Mutating a minibinder against a bacterial DUF3368 domain-containing protein

Target sequence: MTDQIIIADAGPLIAFGRIKRLVLLKKLFGKVIAPSAVINECLSDITRPGGKEILDAIHKQLITPNDNSEINHHQSLIDILGLGEAHAIILATQLNARLLMDDKLGRQTAEKMNLRIIGTAGVLILAKKKNLILKIAPLIKELKNAGYYLSNELIKKILIIAGEKI

Starting binder, 87 residues: MSSKYFKKKLKNFAKFVEDFTSKLSNADAKTLKEAFFYAKEYYDAIKKFRGDPTDPEEREELQEEEDDMYDIKQLFKDLIEIKEDFQ

All structures and binding effects described here were computed rather than measured.

The binder laid its third helix across a hydrophobic patch with a charged rim. In the middle, binder Leu75 rested on target Ala121, Ile125 and Ile161, flanked by the binder's Ile72, Phe76 and Leu79. Farther along, binder Ile82 met target Arg98, Ile118 and Leu126. At the rim, binder Tyr70 lay against target Lys104 and Gln108, while binder Asp67, Lys77, Asp78 and Asp85 formed salt bridges. Each mutant was compared with the best design so far, called the parent.

1. As a variant of the parent, E66H with L79I was predicted to be about as effective a binder. Binder His66 only grazed target Lys104, as the glutamate had. Binder Ile79 kept target Ile125 and added Ile161, while binder Glu18 acquired both an attraction to target Lys157 and an unfavorable neighbor in Glu153. The parent was retained.

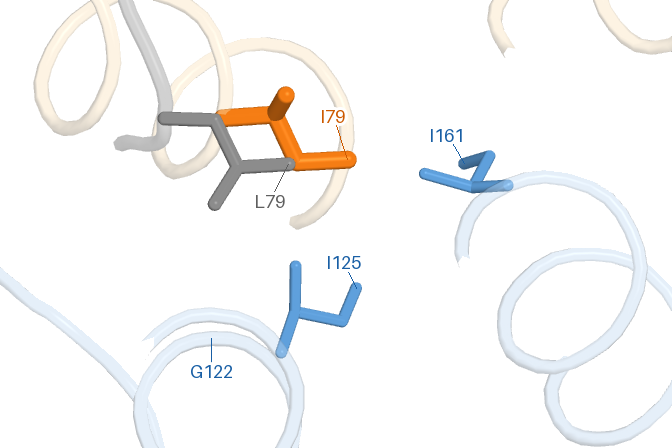
L79I, with the old side chain in gray, the new one in orange, and target Gly122, Ile125 and Ile161 in blue. Only one of the repeated predictions is pictured each time, with dashes for its possible hydrogen bonds; the text counts only contacts that most of the models share.

2. The M69L, L75Y mutant showed a large loss in predicted affinity and was dropped. Binder Met69 had scarcely reached target Lys157, whereas Leu75 had occupied the hydrophobic center. The mutant could not be placed reliably. A bulky, hydroxyl-bearing ring at 75 seemed the likelier cause, though the two mutations were not separated.

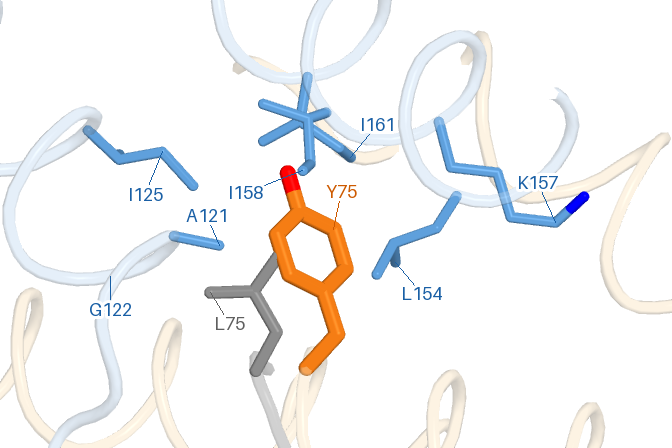
L75Y among target Ala121, Ile125, Leu154, Ile158 and Ile161.

3. Introduced into the binder, E66N and E81D left the computed affinity essentially conserved. Both sites made only glancing contacts before and after: 66 with target Lys104, and 81 with target Arg98, Arg116 and Ile117, then Arg98 alone. Elsewhere some packing was added, and binder Lys77 lost its salt bridge to target Glu111. Neither mutation was kept.

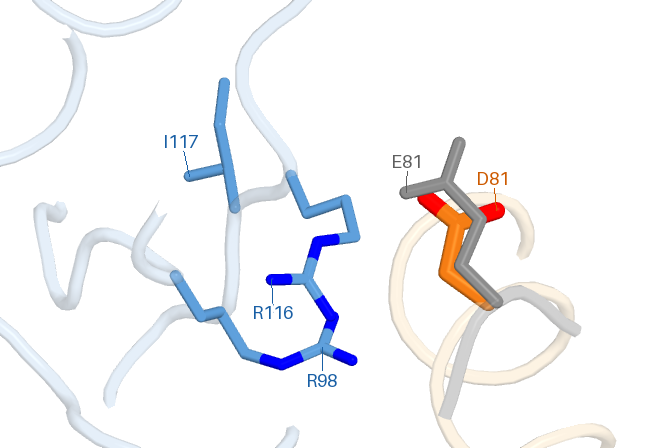
E81D beside target Arg98, Arg116 and Ile117.

4. For L79I alone, the predicted effect was inconsequential, and the parent stood. Isoleucine sat against target Ile125 just as leucine had, suggesting that this hydrophobic surface accepted either branching pattern.

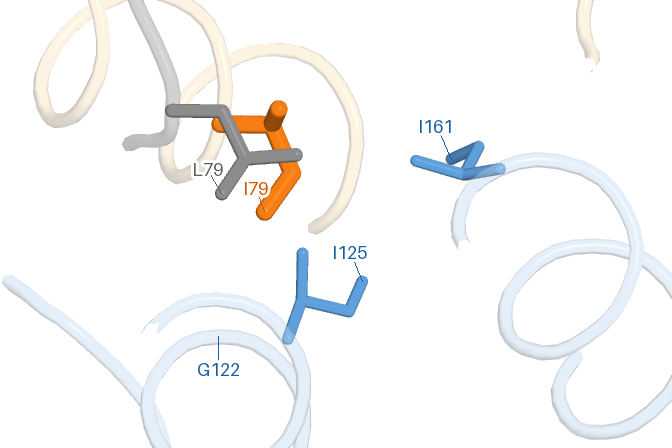
L79I near target Gly122, Ile125 and Ile161.

5. The modelled interaction of the Q74K, F76W mutant kept roughly the strength of the parent. Binder Lys74 leaned on target Arg107, which glutamine had only brushed, but Trp76 gave up the phenylalanine's hold on target Ile161. The binder shifted, gaining some contacts and losing others, and the pair was not adopted.

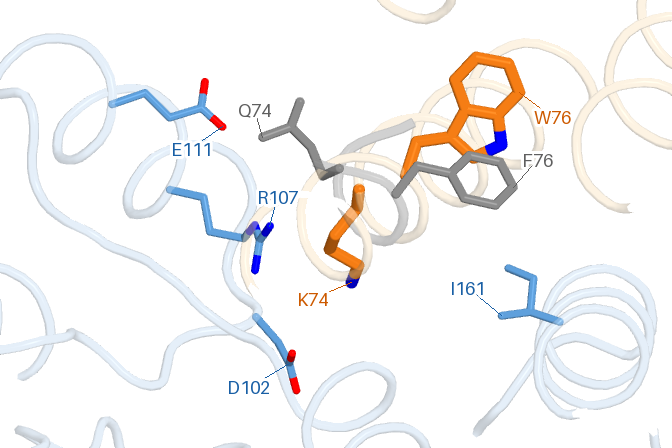
Q74K and F76W with target Asp102, Arg107, Glu111 and Ile161.

6. Swapped into the parent, L75M and I82R impaired predicted binding and were discarded. No dependable pose emerged. Binder Ile82 had lain on target Ile118 and Leu126 next to Arg98, so arginine plausibly brought charge to a greasy surface with a positive neighbor. Flexible methionine may also have fitted the central patch less well than leucine.

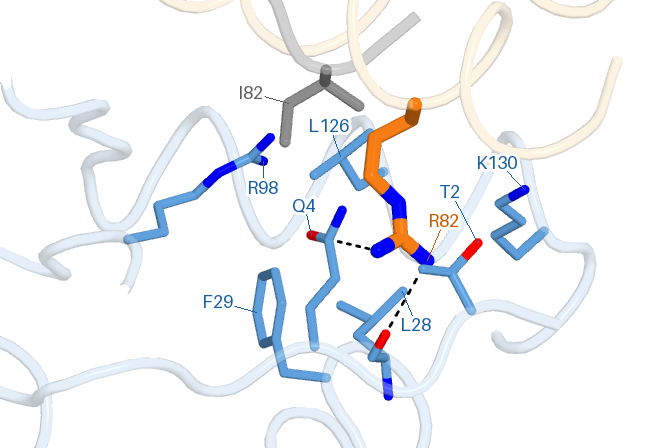
I82R with target Gln4, Phe29, Arg98, Leu126 and Lys130.

7. The Q74S mutant was predicted to be a stronger binder and became the parent. Serine, like glutamine, made only marginal contact with target Arg107 and Glu111. The gains lay elsewhere, as binder Ile72, Leu75 and Leu79 picked up target Glu153, Leu154 and Ile161, respectively. The smaller side chain may have let the helix settle more snugly.

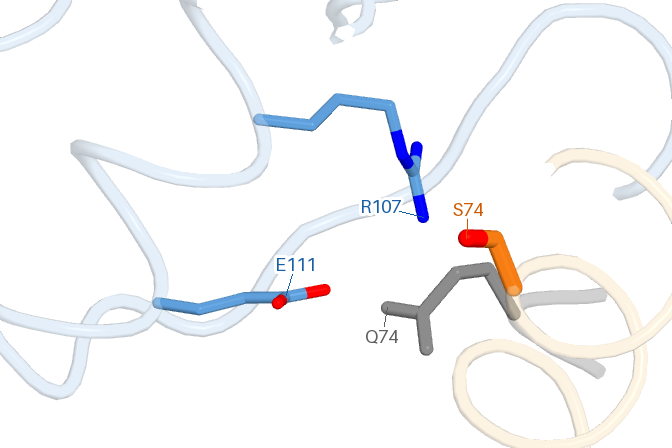
Q74S facing target Arg107 and Glu111.

8. Assessed against the target, F76W with I82A gave a large loss in computed affinity and was rejected. The complex had no well-defined arrangement. Alanine was presumably too short to replace isoleucine against target Arg98, Ile118 and Leu126. Since F76W had been tolerated in mutant 5, suspicion fell mainly on I82A.

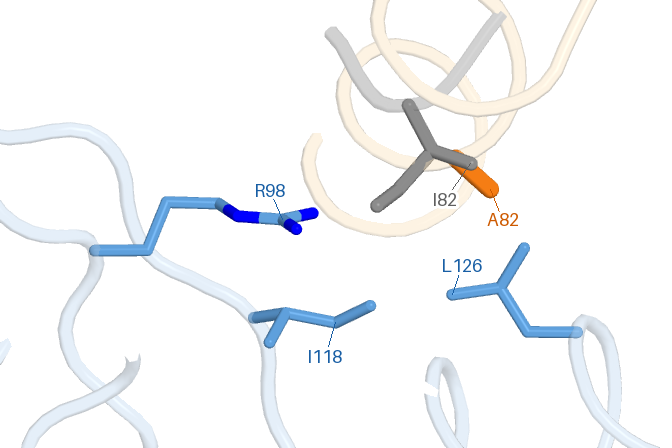
I82A opposite target Arg98, Ile118 and Leu126.

9. Introducing Y70D and D78R severely compromised the predicted affinity, so the parent stayed. Binder Tyr70 had covered target Lys104, Arg107 and Gln108. Binder Asp78 had paired with target Arg107, touched Ile118 and hydrogen-bonded to the Gly119 backbone. The mutant's placement was uncertain, but losing the ring and reversing the charge opposite an arginine could each have been costly.

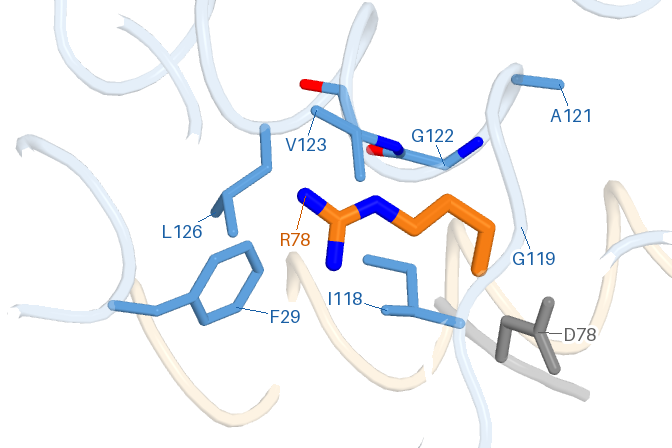
D78R, laid onto the parent's pose, near target Ile118, Gly119, Ala121 and Leu126.

10. The computed verdict on N26L with Y70T was detrimental, and neither was carried forward. Binder Thr70 retained target Lys104 but lost Arg107 and Gln108, probably because it lacked a broad face for their long side chains to lie on. In a binder loop, Leu26 lost the asparagine's faint contact with target Ile161.

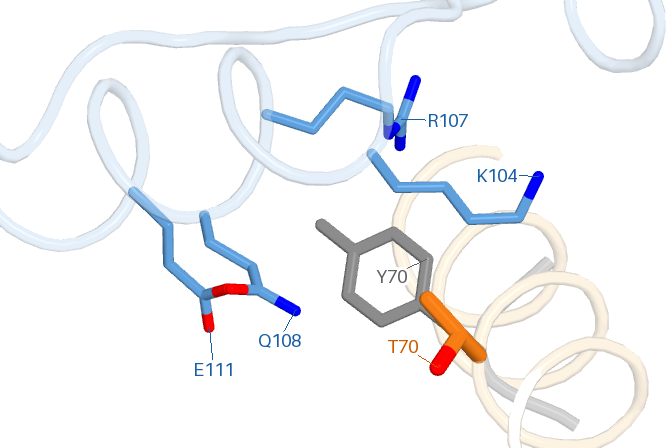
Y70T with target Lys104, Arg107, Gln108 and Glu111.

11. The interaction made by the Y70K, L75W mutant lost much of its predicted strength, and the parent remained. The new contacts looked attractive: binder Lys70 formed a salt bridge with target Glu111, and Trp75 spread over target Ala121, Gly122, Ile125, Ile158 and Ile161. However, the binder moved, the tyrosine's packing disappeared, and binder Ile72 left target Glu153 and Leu154. The large indole may have fitted only by displacing the helix.

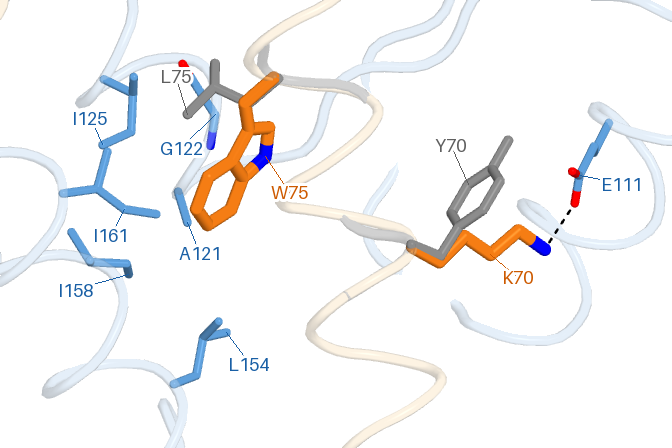
L75W and Y70K, with the parent laid onto the new pose, near target Glu111, Ala121, Ile125, Ile158 and Ile161.

12. Placed in the parent, I72K and L79M did not appreciably alter predicted binding and were not kept. Binder Met79 preserved the contacts with target Ile125 and Ile161. Binder Lys72 lost target Glu153 and Leu154 and put its charge beside Lys157, while in the shifted pose binder Leu75 lost target Ala121 and Ile125. The contacts did not explain why this cost so little.

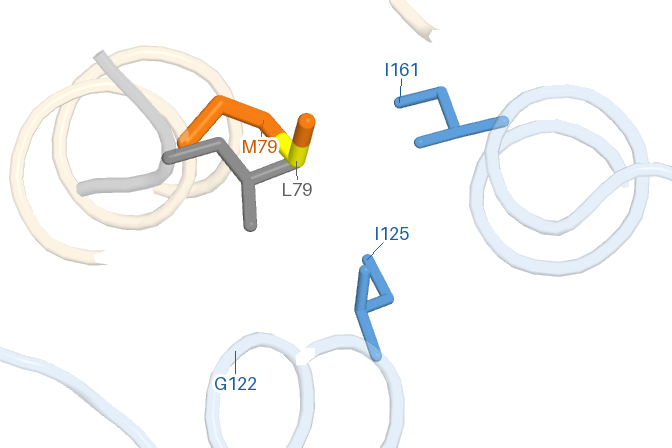
L79M against target Gly122, Ile125 and Ile161.

13. As a variant of the parent, Y70V with K77I was a weaker predicted binder and was set aside. Binder Val70 reached only target Lys104, echoing threonine. Binder Ile77 still touched target Glu111 but could not pair with its charge. The pose also moved, and either mutation could have contributed.

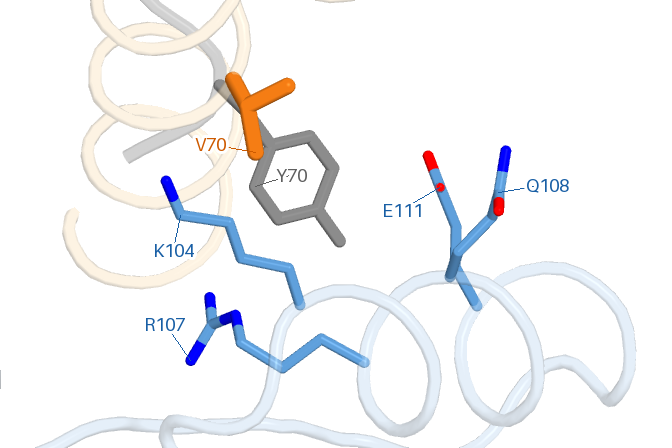
Y70V beside target Lys104, Arg107, Gln108 and Glu111.

14. The L24W, Y70F mutant showed no real change in modelled affinity, leaving the parent in place. Binder Phe70 held target Lys104, Arg107 and Gln108, suggesting that the ring mattered more than the hydroxyl. On the first helix, Trp24 traded target Ile160 for packing and a backbone hydrogen bond at Ile161. Meanwhile binder Asp68 lost its hydrogen bond to target Ser151.

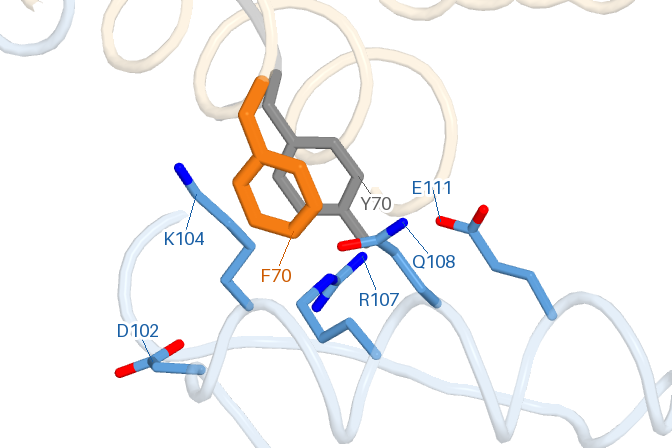
Y70F with target Asp102, Lys104, Arg107, Gln108 and Glu111.

15. Introduced together, T21F and L75R gave a greatly compromised predicted affinity and were abandoned. Binder Thr21 had rested on target Ile160, and Leu75 on target Ala121, Ile125, Leu154 and Ile161. No trustworthy pose remained. Burying a charge in that hydrophobic cluster was the likely problem, although added bulk at 21 could not be excluded.

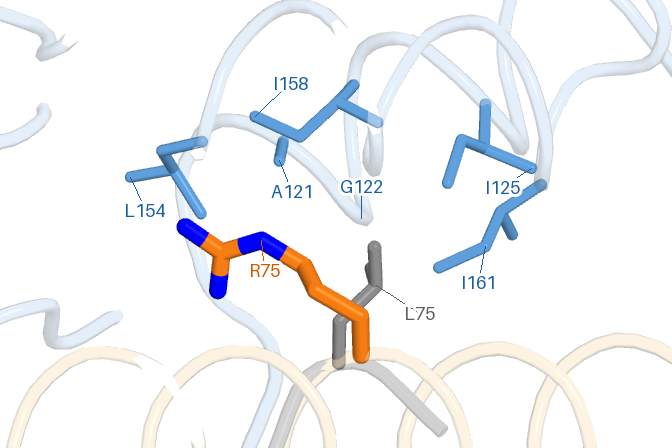
L75R among target Ala121, Ile125, Leu154, Ile158 and Ile161.

16. For Y70F with F76Y, the predicted effect was beneficial, and this mutant became the parent. Binder Phe70 again preserved the packing on target Lys104, Arg107 and Gln108. Binder Tyr76 left target Ile161 and merely skimmed Lys157. These contacts offered no clear reason for the gain, which belonged to the pair.

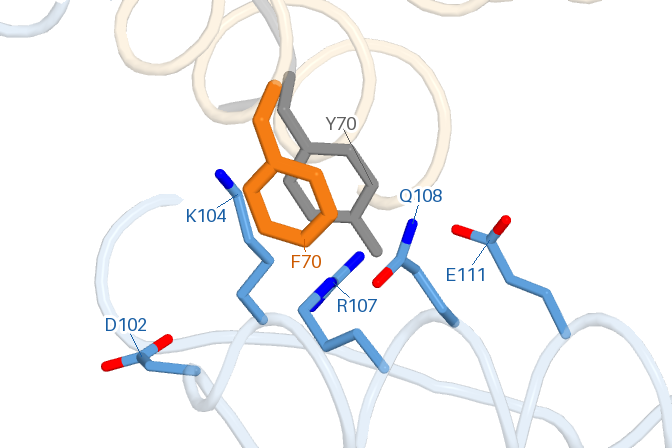
Y70F alongside target Lys104, Arg107 and Gln108.

17. The interaction made by the F16Y, E81Q mutant gained predicted strength over the parent, and both mutations were kept. Binder residue 16 had no persistent target contact in either form. In this parent, Glu81 had formed a salt bridge with target Arg98 and lain against Arg116 and Ile117. Glutamine instead hydrogen-bonded to the target's Ile117 backbone. Its amide, able to donate as well as accept, may have suited that spot, but its effect was not isolated.

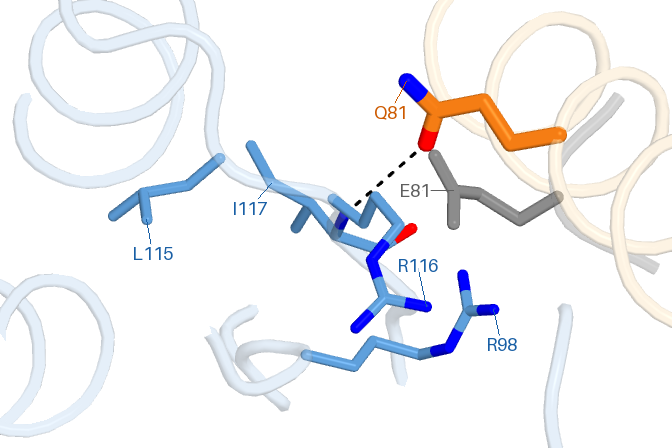
E81Q near target Arg98, Leu115, Arg116 and Ile117.

The best design was mutant 17, which carried F16Y, Y70F, Q74S, F76Y and E81Q. It was predicted to bind far better than the starting design, with a confidently modelled interface.

Final sequence: MSSKYFKKKLKNFAKYVEDFTSKLSNADAKTLKEAFFYAKEYYDAIKKFRGDPTDPEEREELQEEEDDMFDIKSLYKDLIQIKEDFQ

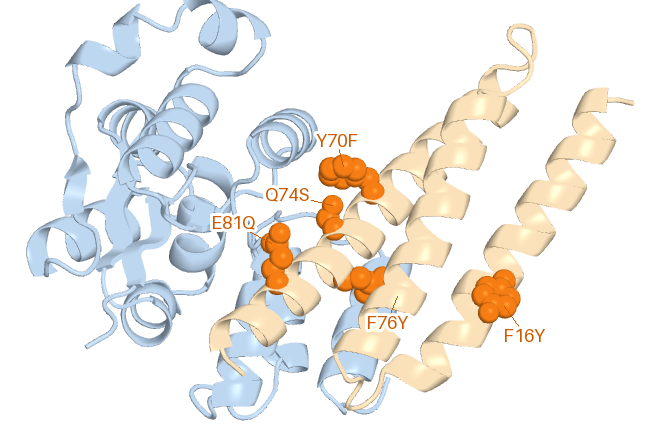
The final complex, with the target in pale blue, the binder in pale orange, and side chains that differ from the start as orange spheres.

Overall, the predictions favored a helix presenting medium-sized aliphatic side chains to the target's hydrophobic patch: Leu75 on target Ala121, Ile125 and Leu154, and Ile82 on target Ile118 and Leu126. Binder position 79 accepted leucine, isoleucine or methionine. At the rim, they favored an aromatic ring at binder position 70 and a small serine at 74. Binder Tyr76, which lay on target Ile161 in the final model, and Gln81 were each favored as part of a pair.

The best model also held salt bridges from binder Glu66 to target Lys104, Lys77 to Glu111, Asp78 to Arg107, and Asp85 to Arg98 and Arg116. The changes to avoid, all inferred from double mutants, were replacing leucine at 75, especially with a ring or a charge, shrinking or charging 82, removing the ring at 70, and possibly disrupting the charge pairs at 77 and 78.